Scientist: The target is the Autophagy-related protein 16 domain-containing protein from Exidia glandulosa HHB12029.

Target sequence: MTSNPSSESSTPELDGRGSPPFYSLNDDLRARFGRTRKEYEEMHAVLATALASNDKTSFELFDRRWDDLLNVMDARDYWEARCVRYHSKYLAEVARSRDYKDLVRLLRSENDLLRGRIKDQKHEIGRLQVRLDERTEREAVMDIERELLDDLESVLAADELREANIREGEVVMSQMSTAMS

Starting minibinder: MESYRELKKQLRKITMRFMNAPPKDQTPELMQKVLEAWDLLAEYNETDDDDVGEELGDLVEEIEDEIDEIEEENA

Computed backbone of the complex, before any changes:
């Protein structure tokens, strides 16, 4: 009778490592159940002795204590069931704590990877910004060079026109000198 | 089928009747049946199993019939 409910539940331990149980709940239940059974066996022996010796006084004492014992056994059955429920809750909390620890480890690993990715992206943005600044600077220099070349062309064109005007004047003077002759 | 309380009351009464019977009629066989009935009563209380209660009721009736015969022979 007593062993079957205990045997099915009490063995599933423990995560293996940081295992918690400080004492075996099964041993406590066996001690309490065994004492109750022993008390019943003692009362049954009293009854057998009373019948064998035809001791009516002993039987009447047995009968009165019978009800008291059964009330105690009912209370012990209640507390035994309650202890089993609390032990199961404890084991569930240990398992849940272990699961949370595993989840925290995984989330920390993911956070580290994401932080690394953010760092890489920031480095890439910085590198691209430098390239953009370099391109902008080259464009500004090319704009300045183009303006200087345009100015030089204008100066050269003006010089060519001035030189052409001077040559035209020299030709006119030369023609006048010849005709006076 | 009788409740636990009714069966216990009957069993208590027949146990006293057994103890009131002459020593010659307090046979070990009948005494063993009385002891067995108290075992069944405890089992019925623990399990609330109707089959156990029926078995107890049958045994109590059997014991009572035997005691009735004893008392008739000694009347």
């Amino acid at each position: 009778m007593t062993s079957n409910p205990s045997s099915e539940s009490s063995t599933p331990e423990l995560d293996g490592r940081g295992s918690p149980p400080f004492y075996s709940l099964n041993d406590d239940l066996r001690a309490r159940f065994g004492r109750t059974r022993k008390e019943y066996e003692e009362m049954h022996a009293v009854l057998a002795t009373a019948l064998a010796s035809n001791d009516k006084t002993s039987f009447e004492l047995f009968d009165r204590r019978w009800d008291d014992l059964l009330n105690v056994m009912d209370a012990r059955d209640y507390w035994e069931a309650r202890c089993v429920r609390y032990h199961s809750k404890y084991l569930a909390e240990v398992a849940r704590s272990r699961d949370y620890k595993d989840l925290v480890r995984l989330l920390r690993s993911e956070n580290d990877l994401l932080r690394g990715r953010i760092k890489d992206q920031k480095h890439e943005i910085g590198r691209l910004q430098v390239r953009l600044d370099e391109r902008t600077e080259r464009e500004a220099v090319m704009d300045i060079e183009r303006e200087l070349l345009d100015d030089l062309e204008s100066v050269l064109a003006a010089d060519e026109l001035r030189e052409a005007n001077i040559r035209e004047g020299e030709v006119v003077m030369s023609q006048m000198s010849t005709a006076m002759s | 089928m009788e409740s636990y309380r009714e069966l216990k009351k009957q069993l208590r009464k027949i146990t006293m009747r057994f103890m009131n019977a002459p020593p010659k009629d307090q046979t070990p066989e009948l005494m063993q049946k009385v002891l067995e009935a108290w075992d069944l009563l405890a089992e019925y209380n623990e399990t609330d199993d109707d089959d156990v209660g029926e078995e107890l009721g049958d045994l109590v009736e059997e014991i009572e019939d035997e005691i009735d015969e004893i008392e008739e022979e000694n009347a």

Colleague: Every structure and outcome here comes from computer prediction, with nothing measured in a lab.

Scientist: In the first trial, does Lys8Arg + Trp38Lys + Asp39Gln give the binder better predicted affinity than the starting design, our reference?

Colleague: No, far poorer, and no reliable complex emerges. In the reference, binder Lys8 forms salt bridges with target Asp63 and Asp67, Asp39 hydrogen-bonds to target Tyr40 and His44, and Trp38 rests against target Leu47, Phe59, Phe62 and Trp66. Putting a charge on that hydrophobic patch is the likeliest problem, though the changes aren't separated.

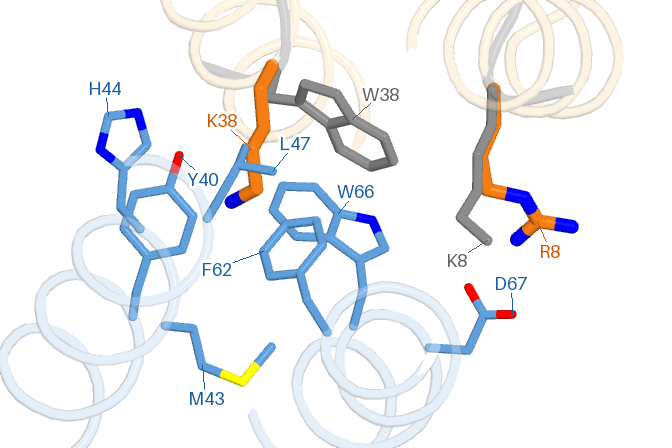
Trp38Lys and Lys8Arg, overlaid on the reference pose near target Leu47, Phe62, Trp66 and Asp67, with old side chains gray, new ones orange and target residues blue. Dashes in these pictures mark polar contacts in a single prediction; the text goes by what most predictions agree on, which may be fewer bonds.

Scientist: Is the Asn20Ser variant predicted to be a poorer binder than the reference?

Colleague: No, an equivalent one. Both side chains hydrogen-bond to target Lys56, so either small polar residue seems to serve. The variant isn't kept.

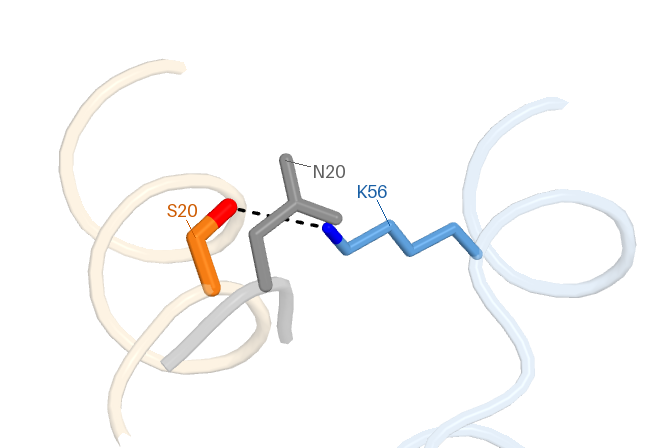
Asn20Ser beside target Lys56.

Scientist: Would the binder be expected to bind better or worse after Phe18Leu?

Colleague: Neither, it should be similar. Binder Phe18 only grazes target Leu51, and leucine makes no lasting contact, so there is probably little to lose. Phenylalanine stays.

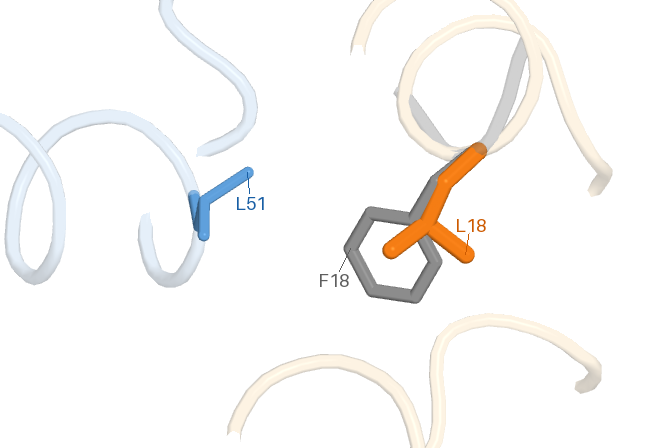
Phe18Leu near target Leu51.

Scientist: In the model, does Met16Tyr + Met19Lys + Asn45Met tighten or loosen the complex?

Colleague: It loosens it greatly, leaving no dependable pose. In the reference, binder Met16 touches target Lys56 and Phe59, and Asn45 touches target Leu70. Met19 nestles among target Leu51, Asn54, Asp55, Lys56 and Phe59, where lysine may fit badly, but this trial can't assign blame.

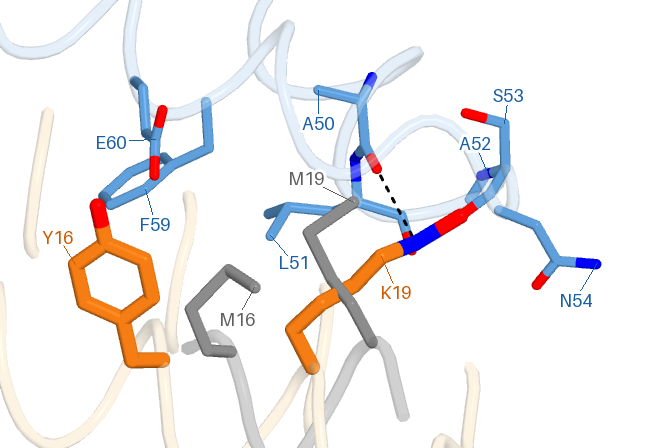
Met19Lys and Met16Tyr with target Leu51, Asn54 and Phe59.

Scientist: Does Thr15Tyr + Trp38Ile + Asp39Ile improve predicted affinity?

Colleague: No, it falls sharply, and the binder's placement becomes uncertain. Tyrosine may crowd target Phe59, which binder Thr15 already touches. Isoleucine covers less of the hydrophobic patch than Trp38 and can't make Asp39's side-chain hydrogen bonds. Any of these could contribute.

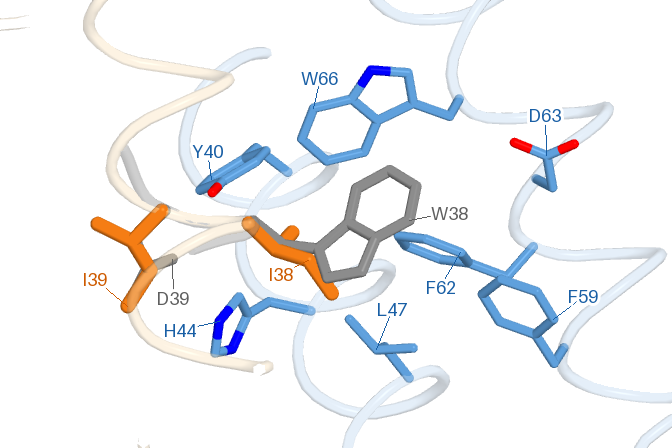
Trp38Ile and Asp39Ile, overlaid on the reference pose by target Tyr40, His44, Phe62 and Trp66.

Scientist: Is Met31Trp + Val34Tyr + Leu35Trp a poorer binder in the prediction?

Colleague: Yes, much poorer, with no credible docking. All three original residues, on the binder's second helix, meet target Leu51, and Leu35 also contacts target His44, Leu47 and Ala48. I suspect there is too little room for three large rings.

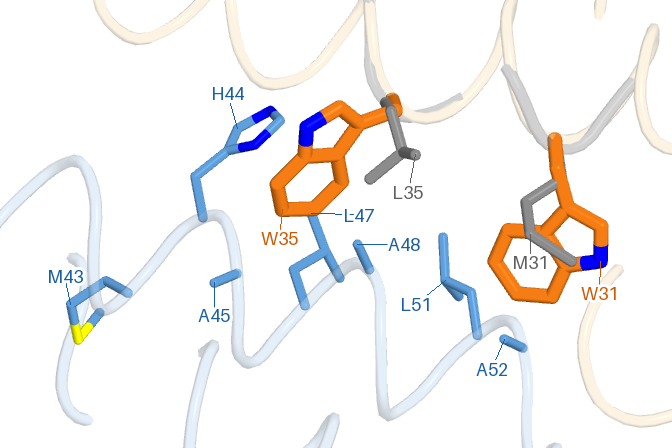
Leu35Trp and Met31Trp, overlaid on the reference pose by target Leu47, Ala48, Leu51 and Ala52.

Scientist: Should we expect better or worse binding after Asn45Tyr?

Colleague: Better, and this becomes the reference. Asparagine only rests against target Leu70. Tyrosine keeps that contact, hydrogen-bonds to Leu70's backbone, and reaches target Asp74 for packing and hydrogen bonding. Its extra length and polar tip plausibly explain the gain.

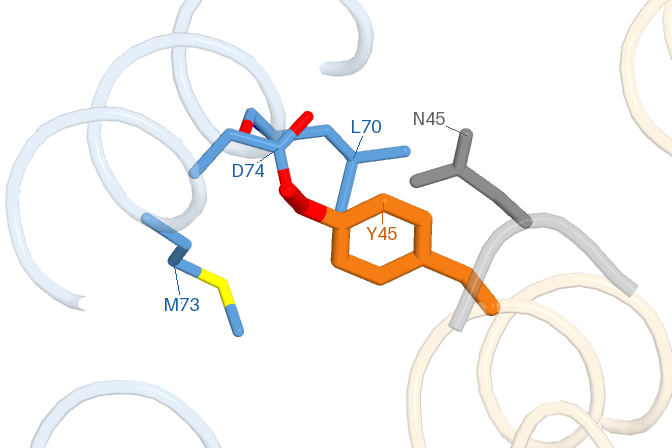
Asn45Tyr with target Leu70, Met73 and Asp74.

Scientist: Does Asn20Ser + Met31Thr + Val34Leu tighten or loosen the modelled complex?

Colleague: Neither, so the reference stands. Binder Ser20 keeps the bond to target Lys56. Thr31 holds target Leu51 but lets go of Ala52, and Leu34 only brushes Leu51. This edge seems to tolerate modest substitutions.

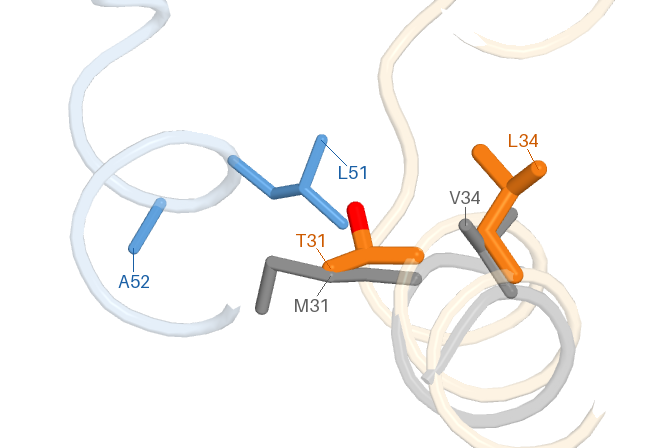
Met31Thr and Val34Leu near target Leu51 and Ala52.

Scientist: Does Tyr45Arg raise the predicted affinity?

Colleague: No, it is about equal. Arginine keeps the packing and backbone hydrogen bond with target Leu70, and forms a salt bridge with target Asp74. That suggests a long side chain with a hydrogen-bond donor is what counts here. Tyrosine stays.

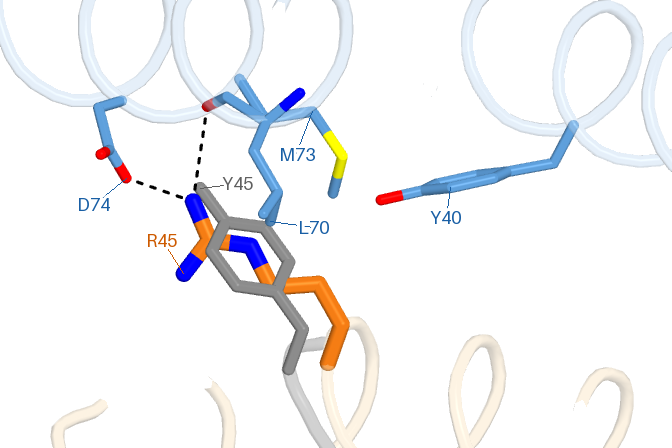
Tyr45Arg with target Leu70, Met73 and Asp74.

Scientist: Is Trp38Tyr + Ala42Phe + Asp48His predicted to be a poorer binder?

Colleague: No, a better one, and all three changes carry forward. Binder Tyr38 loses target Phe59 but retains Leu47, Phe62 and Trp66. Where Ala42 touched only target Tyr40 and Trp66, phenylalanine also reaches Arg37, Leu69 and Met73. In the binder's loop, His48 skims target Asp77, whereas aspartate had no stable partner. Phe42's broader packing is a tempting explanation, but it isn't isolated.

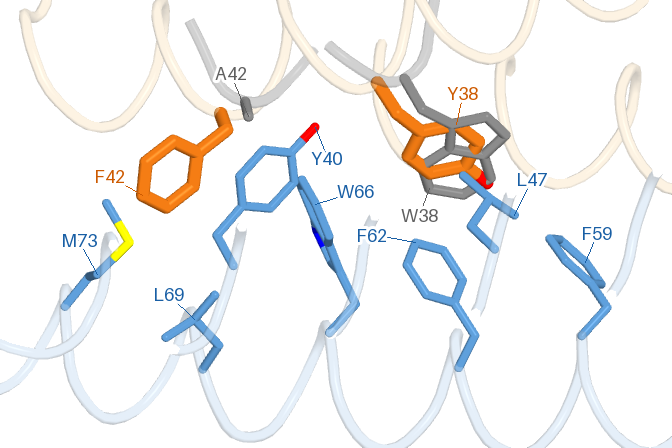
Trp38Tyr and Ala42Phe among target Tyr40, Phe62, Trp66, Leu69 and Met73.

Scientist: Would predicted binding be better or worse after Arg5Glu + Tyr38Phe + Asp39Glu?

Colleague: Neither, so the reference is unchanged. Binder position 5 has no persistent target contact either way. Phe38 covers the same patch plus target Phe59, suggesting the ring matters more than the hydroxyl. Glu39 hydrogen-bonds to target His44 but gives up Tyr40.

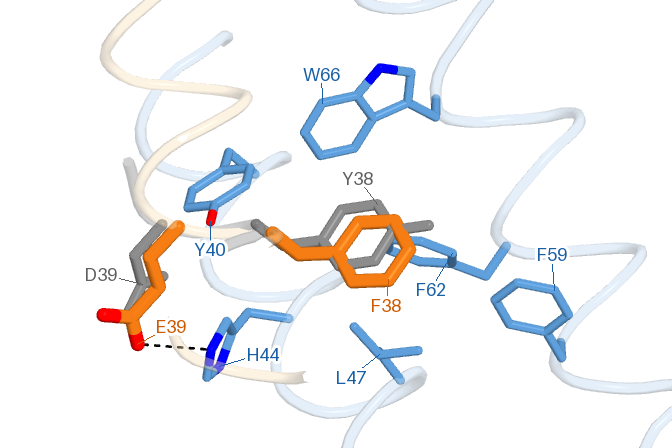
Tyr38Phe and Asp39Glu with target Tyr40, His44, Phe59 and Trp66.

Scientist: In the model, does Arg12Tyr + Tyr38Val + Phe42Leu tighten or loosen the complex?

Colleague: It loosens it drastically, and no trustworthy pose remains. Tyrosine can't reproduce binder Arg12's salt bridge with target Asp63, while valine and leucine shrink both aromatic side chains that meet target Trp66. Their separate costs are unknown.

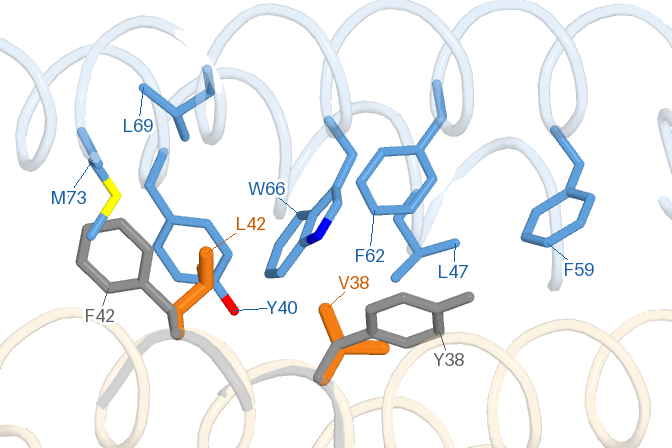
Phe42Leu and Tyr38Val, overlaid on the reference pose around target Tyr40, Phe62 and Trp66.

Scientist: Does Met16Tyr alone give better predicted affinity?

Colleague: Yes, and it becomes the reference. Both residues lie against target Phe59, so the contacts don't clearly explain it, though ring-on-ring packing may help. Elsewhere, binder Arg12 gains a salt bridge to target Asp67, and Lys8 loses one to Asp63. The earlier collapse involving Met16Tyr therefore probably arose from its companion changes.

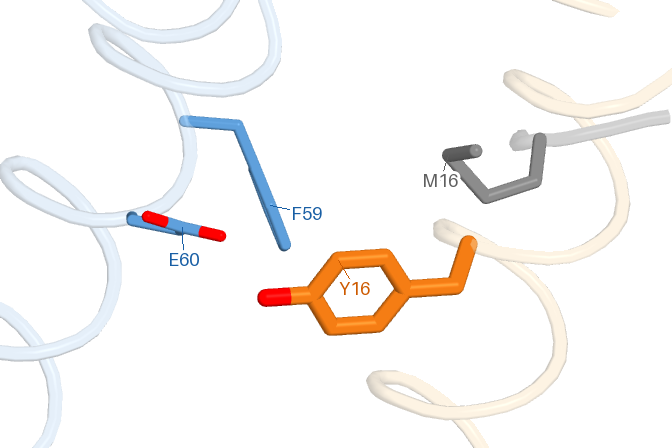
Met16Tyr beside target Phe59 and Glu60.

Scientist: Is Glu46Met a poorer binder by prediction?

Colleague: Yes, so glutamate stays. Binder Glu46 touches target Met73 and forms a salt bridge with Arg76. Methionine keeps Met73 and adds target Phe33 and Thr36, but the extra packing apparently can't repay the lost charge pair.

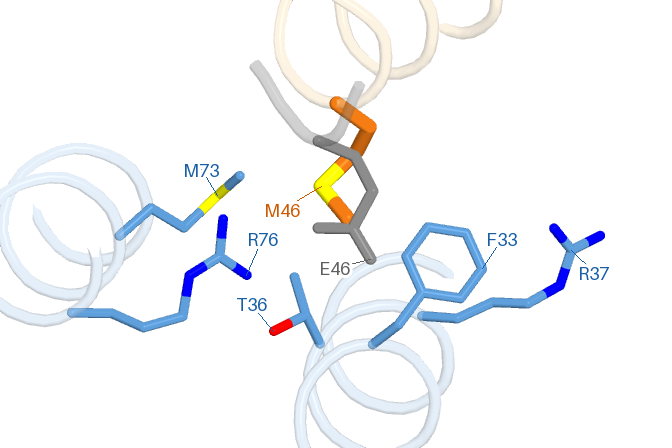
Glu46Met with target Phe33, Thr36, Met73 and Arg76.

Scientist: Should binding be better or worse after Lys13Glu + Phe42Tyr + Glu46Leu?

Colleague: Worse, the model suggests, so none is kept. Binder position 13 remains without a steady partner. Tyr42 hydrogen-bonds to target Thr36's backbone but loses Arg37, Leu69 and Met73. Leu46 touches target Phe33 instead of Met73 and Arg76. Losing that salt bridge fits the previous trial, though Tyr42 may contribute too.

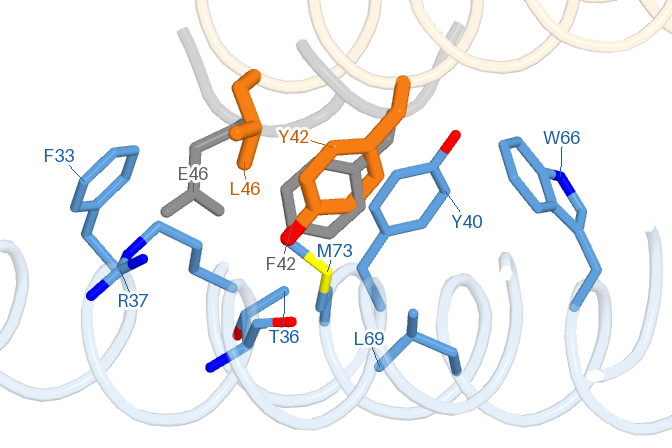
Phe42Tyr and Glu46Leu with target Phe33, Thr36, Tyr40 and Met73.

Scientist: Does Thr15Glu + Leu35Val + Tyr45Leu tighten or loosen the computed complex?

Colleague: It loosens it severely, with no convincing arrangement left. Glutamate would put a charge beside target Phe59, valine would have less reach toward target Leu47, Ala48 and Leu51, and leucine would replace the ring lying on target Leu70 and Met73. Which matters most is unresolved.

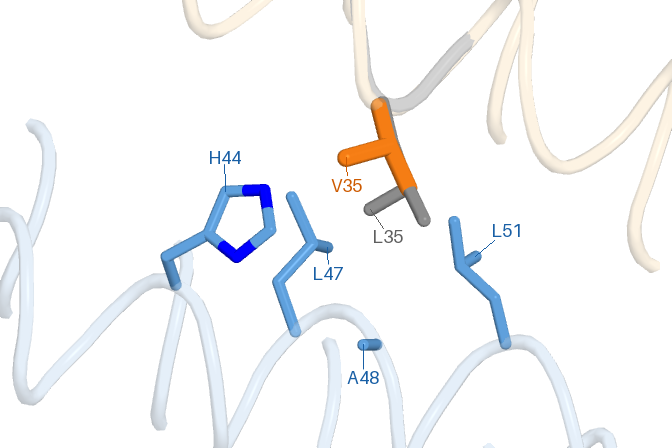
Leu35Val, overlaid on the reference pose by target Leu47, Ala48 and Leu51.

Scientist: Which design comes out best overall?

Colleague: The one carrying Met16Tyr + Trp38Tyr + Ala42Phe + Asn45Tyr + Asp48His, which is predicted to bind far better than the start.

Final sequence: MESYRELKKQLRKITYRFMNAPPKDQTPELMQKVLEAYDLLFEYYETHDDDVGEELGDLVEEIEDEIDEIEEENA

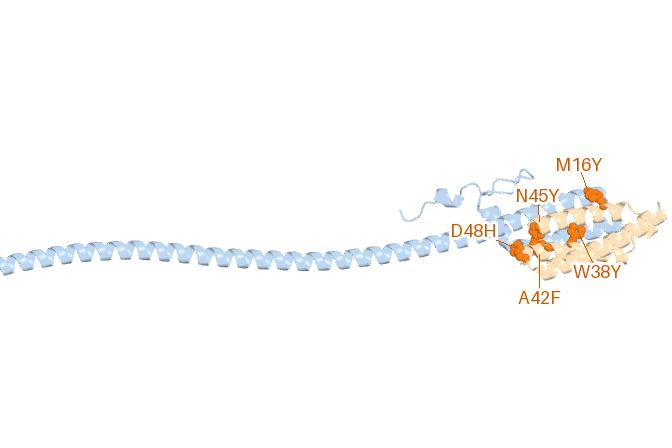
The whole final complex, with the target pale blue, the binder pale orange and side chains that differ from the start as orange spheres.

Scientist: So what does this target want from a binder?

Colleague: The predictions favor a hydrophobic center with matched charges around it. Binder position 38 suits an aromatic ring against target Leu47, Phe62 and Trp66, and position 42 suits phenylalanine between target Tyr40, Trp66, Leu69 and Met73. Tyrosine is favored at 16, against target Phe59, and tyrosine or arginine at 45, against target Leu70. Binder Met19 and Leu35 cover target Leu51.

Around that center, the best model pairs binder Lys8 and Arg12 with target Asp63 and Asp67, Asp39 with target Tyr40, Glu43 with target Arg37, Glu46 with target Arg76, and His48 with target Asp77.

The predictions disfavor a hydrophobic replacement for Glu46. They also caution against charges at 15, 19 or 38, non-aromatic residues at 38, and large rings together at 31, 34 and 35, although those warnings all come from combined changes.